Biochemist: The target is a Roadblock/LC7 domain protein from Teredinibacter turnerae.

Target sequence: MKKIASDLIPIVEEHCKQLLQETSGVFTVVLATADGFDIASASIRGTDPAKIAAMSSSMMSICAAAADETHLGSTNGMTITSDKGLLYSTYIEINGLNYILCVIADSSVIQAQVIYRCNDLSKRLKFL

Starting minibinder: SEAERVFEGFEELIRELREYAEQNPAFARILLRVAEKEFERSRRKYRERRRENDEEGEERVVRNARYHLEFLESVFEAFLEALRR

Predicted complex (target, then binder):
Amino acid sequence: MKKIASDLIPIVEEHCKQLLQETSGVFTVVLATADGFDIASASIRGTDPAKIAAMSSSMMSICAAAADETHLGSTNGMTITSDKGLLYSTYIEINGLNYILCVIADSSVIQAQVIYRCNDLSKRLKFL
Amino acid sequence: SEAERVFEGFEELIRELREYAEQNPAFARILLRVAEKEFERSRRKYRERRRENDEEGEERVVRNARYHLEFLESVFEAFLEALRR
């Protein structure tokens, strides 16, 4: 298992930009380590990717603890749905290590499309 | 230092969560587990960066820890507000 090489980060950022461009309604994409350090991001709104990365990591940890309490097994992801949009956060595996992919979108977005595009991104990065 | 304030904030949050975990264990226990994990991990990374004399890495770790703490504090505050009616 190995961390993403620093010279590959621009490639990962390009993939984040592609997800943002290809998915109508998405305005922020952040890829982070499981403990909440931002690796790559793309956004068309002012954003602090370090803050989003840390928040998503903490929220995923809370969800994992809740899953343990309710005997749901391993946590794959979470969705926040609200009147102005949604936040979708999921684990993806890159070279055998788990990362967090966080996508934030407005209310025009189709949630199933977000999930599909995140899975597609995960496949493209799996053996980076 | 900012590092000292952030880590003291984690210690205070954990202390309070332990008290509430004895009275309302489901929610407080969940937050306590997360807070302890994030505190331990952040402090370990901080000490590692300091040993390496990596000032930029040290600042990044402290900023990350502060964001974790601020988020967990906001979740805990919402819980406390619900109790105070």

Structural biologist: All the structures and binding effects here come from computation, not measurement.

Biochemist: What happens to binding if we go with His68Phe in the binder's third helix?

Structural biologist: It is predicted to weaken. Histidine hydrogen-bonds to the target's Ser58 and to the backbone of Asp35 and Ala54. Phenylalanine still rests against Ala54 but cannot make those bonds, which probably explains the loss.

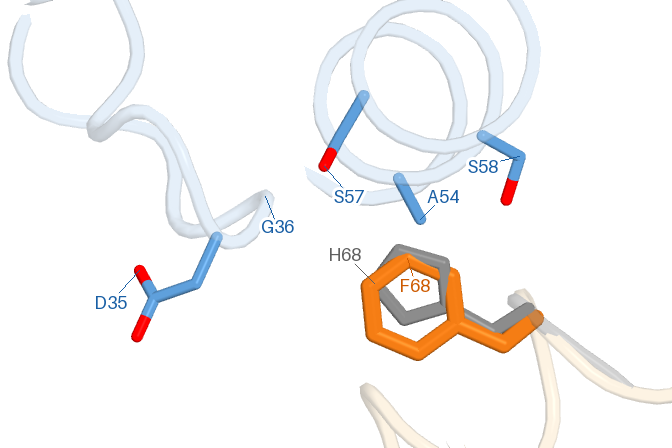
His68Phe near target Asp35, Ala54 and Ser58, with the old side chain gray, the new one orange and target residues blue. In every panel, a dashed line is a polar contact in that particular model; a bond that most other predictions lack is treated as absent in the text.

Biochemist: Does Glu38Thr, in the second helix, confer improved recognition of the target?

Structural biologist: Yes, predicted recognition improves. Glutamate only grazes the target's Ser57, Ser58 and Ser61, and threonine makes no lasting contact, so the contacts don't explain the gain. This design becomes the baseline.

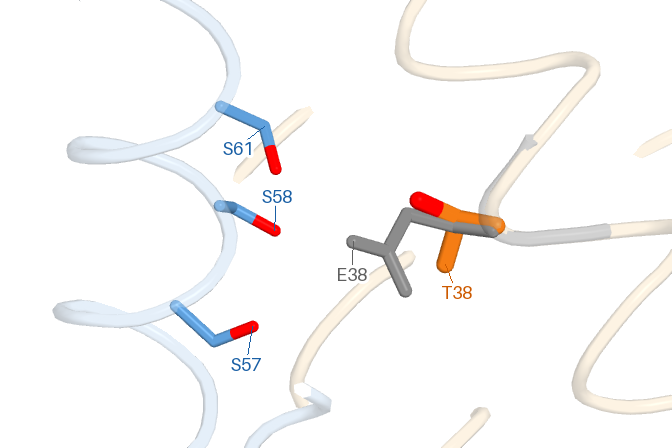
Glu38Thr with target Ser57, Ser58 and Ser61.

Biochemist: Is the Phe71Trp variant going to bind the target worse?

Structural biologist: Yes, worse, the prediction says. Phenylalanine, on the third helix, lies against the target's Met55, Ser58 and Met59. Tryptophan keeps both methionines but loses Ser58, suggesting that the larger ring fits this mostly nonpolar patch less well.

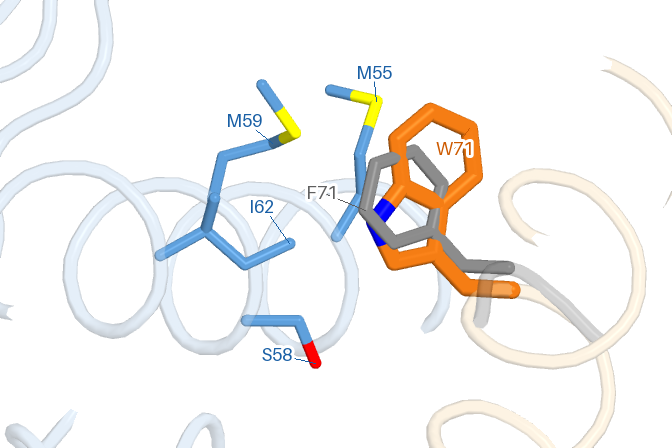
Phe71Trp with target Met55, Ser58 and Met59.

Biochemist: Does the Ala26Val variant retain less affinity than the baseline?

Structural biologist: No, it is expected to retain about the same. Neither residue at this second-helix position stays in touch with the target, so we keep alanine.

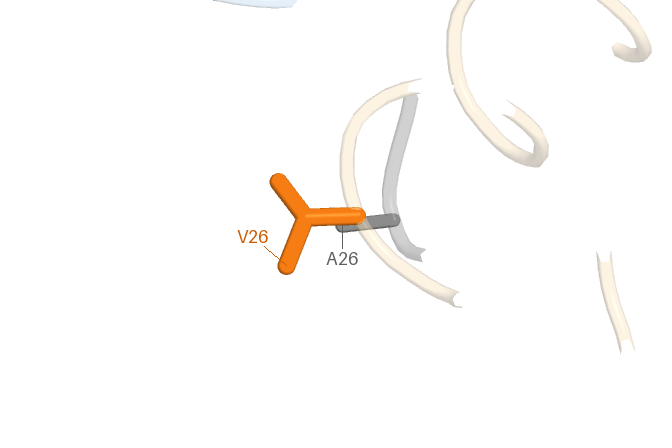
Ala26Val, with no target residue near enough to draw.

Biochemist: What happens if we go with His68Lys?

Structural biologist: Predicted binding improves. Lysine keeps the hydrogen bond to the target's Asp35 backbone and the packing on Ala54, though the Ser58 bond goes, as does the packing of binder Arg41 on Asp35. Its flexible, positively charged side chain may suit that acidic loop better. We carry it forward.

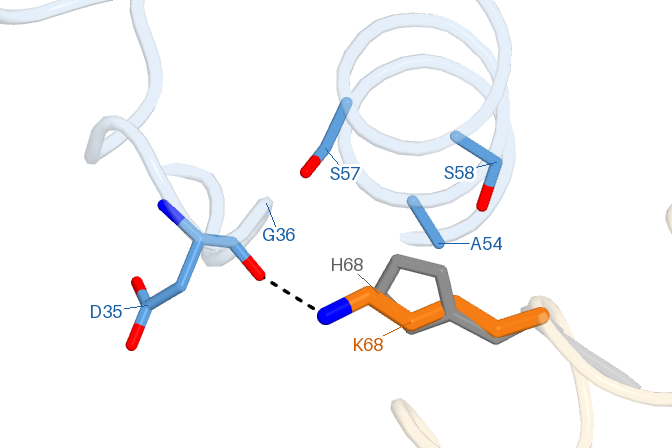
His68Lys with target Asp35, Ala54 and Ser58.

Biochemist: Does Phe71Pro give better recognition?

Structural biologist: No, predicted recognition is far worse. There is no reliable bound arrangement from which to read new contacts. Proline removes the ring that covers the target's Met55, Ser58 and Met59, and it probably disrupts the binder's helix too.

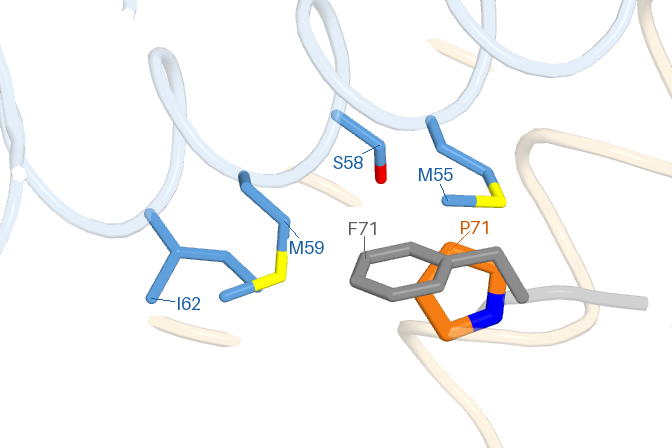
Phe71Pro with target Met55, Ser58 and Met59.

Biochemist: Is the reversal, Thr38Glu, going to bind worse?

Structural biologist: No, about equally in the model. Glutamate now touches and hydrogen-bonds to the target's Ser58, where threonine has no steady partner, yet brings no clear benefit. Threonine stays, although its earlier advantage doesn't reappear with Lys68 present.

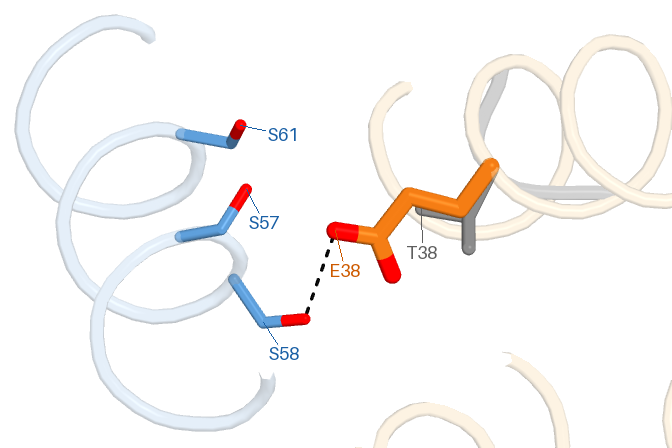
Thr38Glu with target Ser57, Ser58 and Ser61.

Biochemist: Does Lys45His, in the second helix, retain less affinity than the baseline?

Structural biologist: No, computed affinity is about the same. Lysine's salt bridge to the target's Asp35 becomes a hydrogen bond, packing on Phe37 persists, and binder Arg33 picks up contact with target Ala65. That salt bridge seems replaceable, but the baseline stands.

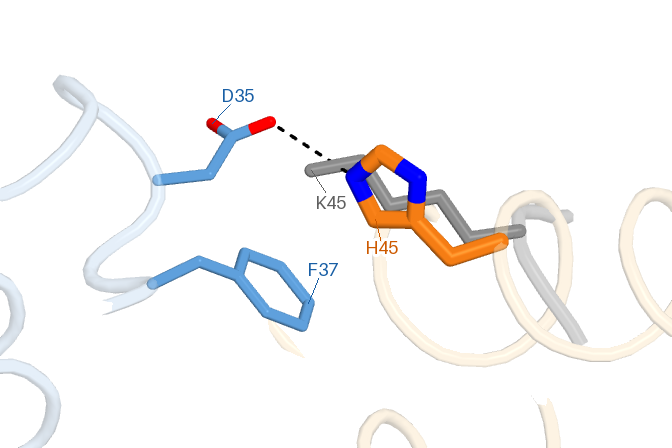
Lys45His with target Asp35 and Phe37.

Biochemist: What does Asn64His, in the third helix, do to binding?

Structural biologist: Binding gets weaker in the prediction. Asparagine hydrogen-bonds to the target's Gly36 backbone and sits against Phe37. Histidine keeps Phe37, reaches Ala50 and bonds to Asp38, but loses the Gly36 bond, which apparently matters more than the additions.

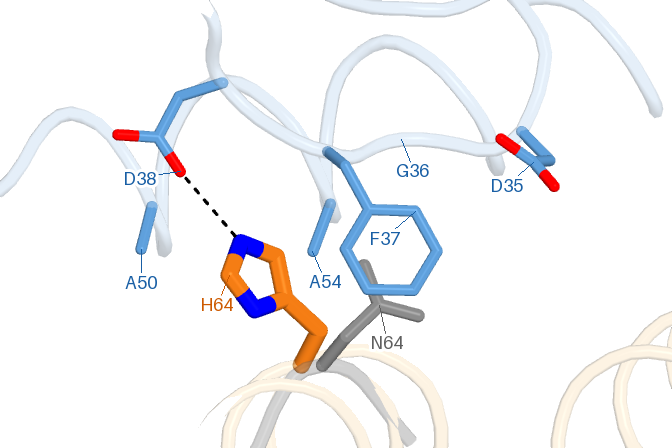
Asn64His with target Gly36, Phe37, Asp38 and Ala50.

Biochemist: Does Asn64Lys improve recognition?

Structural biologist: No, modelled recognition worsens. Lysine forms a salt bridge and a backbone hydrogen bond with the target's Asp35 and touches Gly36 and Phe37. Elsewhere, binder Lys68 gains a bond to target Ser57, while binder Val61 loses Phe37. Both replacements give up the Gly36 hydrogen bond, so the short amide seems well matched to this loop.

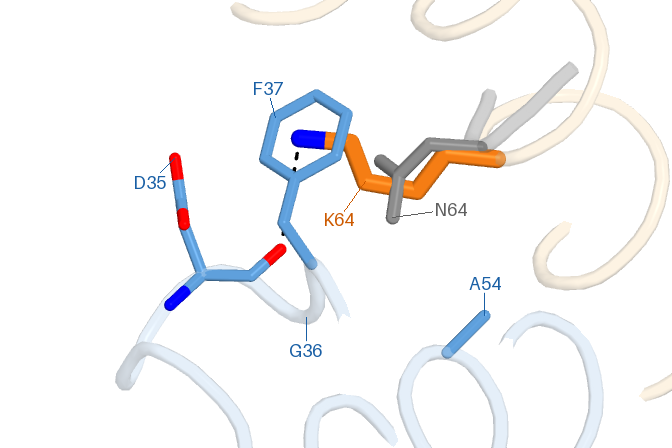
Asn64Lys with target Asp35, Gly36 and Phe37.

Biochemist: Is the Pro25Asn variant going to bind worse?

Structural biologist: No, it is predicted to bind better, and it becomes the baseline. Neither residue in this binder loop holds a contact with the target. An effect on the loop's shape is possible, but the interface offers no explanation.

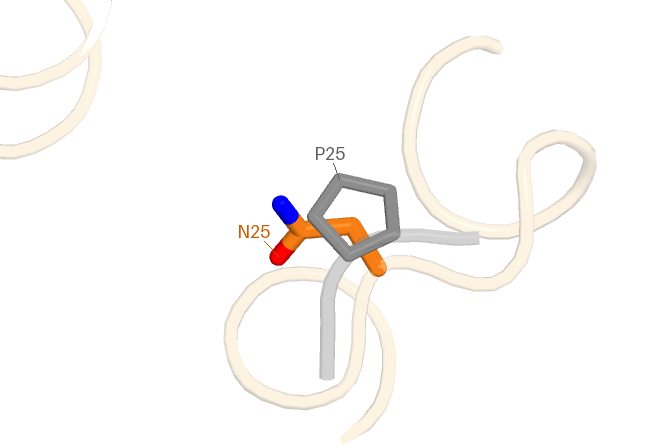
Pro25Asn, with no target residue within drawing range.

Biochemist: Does the Lys45Leu variant retain less affinity than that baseline?

Structural biologist: No, it is expected to hold more. Leucine gives up the salt bridge to the target's Asp35 and keeps the packing on Phe37. Binder Arg41 now lies against Asp35 and forms its own salt bridge, while binder Tyr67 loses packing on target Asp48. A plausible reading is that leucine suits the aromatic ring while arginine takes over the charge. We keep it.

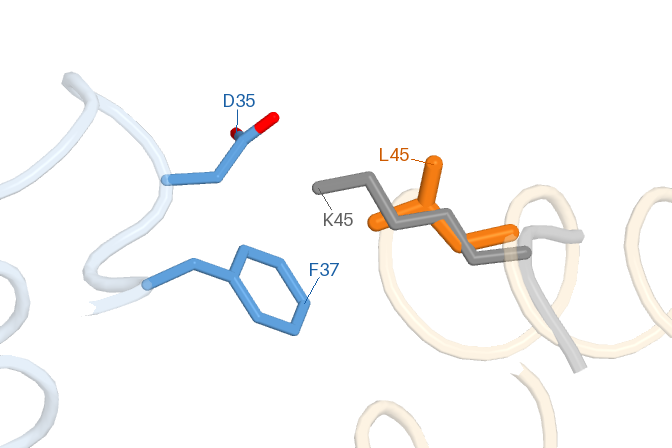
Lys45Leu with target Asp35 and Phe37.

Biochemist: What happens if we go with Ile30Lys in the second helix?

Structural biologist: Predicted binding weakens. Both residues touch the target's Ala65 and Glu69, and lysine adds salt bridges to Asp68 and Glu69. Binder Tyr67 regains packing on target Asp48, while Arg41 loses its packing on Asp35. The new charge pairs may not repay the loss of a branched, nonpolar side chain.

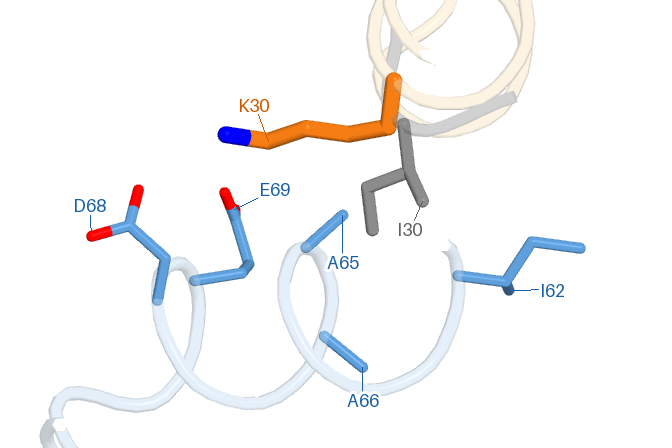
Ile30Lys with target Ala65, Asp68 and Glu69.

Biochemist: Does Arg33Phe, one turn along that helix, confer improved recognition?

Structural biologist: No, predicted recognition is essentially unaffected. Arginine rests on the target's Ala65 and forms a salt bridge with Asp68, whereas phenylalanine just brushes Ala65. That bridge seems to contribute little, though arginine stays.

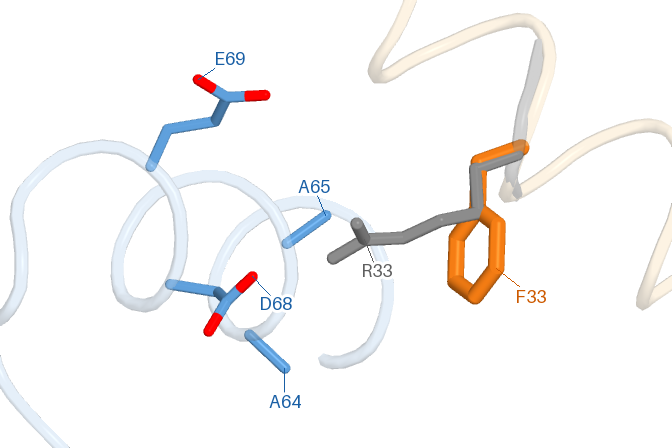
Arg33Phe with target Ala65 and Asp68.

Biochemist: Is Lys68Met going to bind worse?

Structural biologist: Yes, worse, by the model. Methionine preserves the packing on the target's Ala54 but loses lysine's hydrogen bond to the Asp35 backbone. Together with the phenylalanine result, this suggests that the position needs a hydrogen-bond donor.

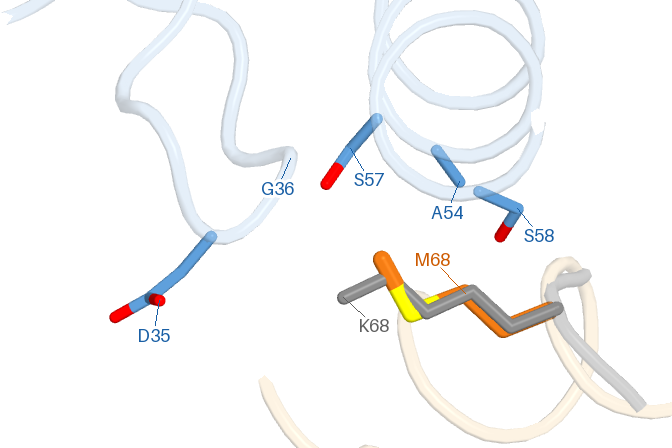
Lys68Met with target Asp35 and Ala54.

Biochemist: Does Tyr67Arg, in the third helix, retain less affinity than the baseline?

Structural biologist: Yes, it is predicted to retain less. Arginine still lies along the target's Ala50, Lys51 and Ala54, but tyrosine's hydrogen bond to Asp48 disappears. Losing that bond and the ring, and placing a positive charge near Lys51, could all contribute.

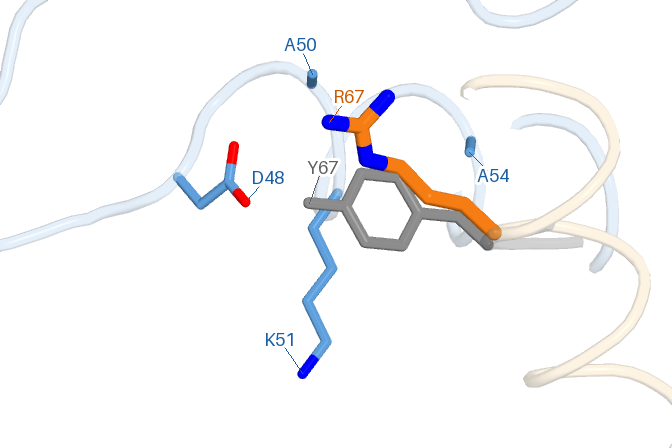
Tyr67Arg with target Asp48, Ala50, Lys51 and Ala54.

Biochemist: Which design comes out best overall?

Structural biologist: The one carrying Pro25Asn, Glu38Thr, Lys45Leu and His68Lys. It is predicted to bind far better than the starting design, with a confidently modelled interface.

Its sequence is: SEAERVFEGFEELIRELREYAEQNNAFARILLRVAEKTFERSRRLYRERRRENDEEGEERVVRNARYKLEFLESVFEAFLEALRR

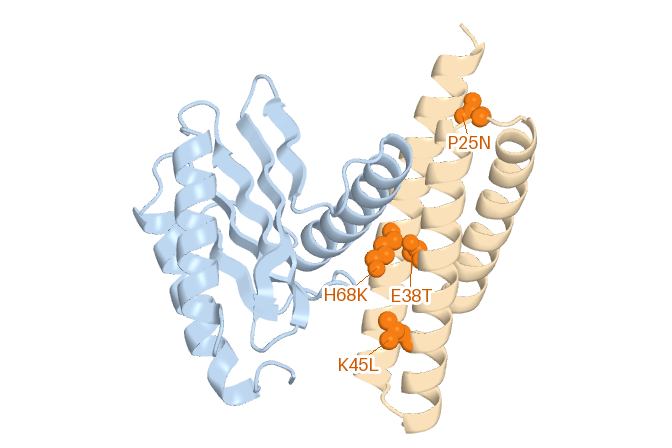
The final complex, with the target pale blue, the binder pale orange and the side chains that differ from the start as orange spheres.

Biochemist: So what does this target want from a binder?

Structural biologist: The predictions favor precise hydrogen bonds to the backbone of its Asp35–Asp38 loop, surrounded by nonpolar packing. On the binder, that means Asn64 reaching target Gly36, and a donor at 68, best lysine among those tried, reaching Asp35. Binder Leu45, Arg60 and Val61 gather around target Phe37, while Arg41 and Arg60 pair with Asp35 and Asp38.

Along the target's helical surface, they favor binder Phe71 against Met55 and Met59, Tyr67 over Ala50 and Lys51 with its bond to Asp48, and nonpolar Ile30 against Ala65. Binder Val34 covers target Ser61 and Ile62, and Arg29 pairs with Glu69, but neither is tested by a mutation, nor are Arg41, Arg60 and Val61. Asn25 and Thr38 are retained without a contact to explain them, threonine on mixed evidence.

The predictions argue against nonpolar residues at binder position 68, histidine or lysine at 64, arginine at 67, and tryptophan or especially proline at 71. They also caution against chasing salt bridges: adding them with lysine at 30 or 64 weakens predicted binding, while giving them up at 33 or 45 does no harm.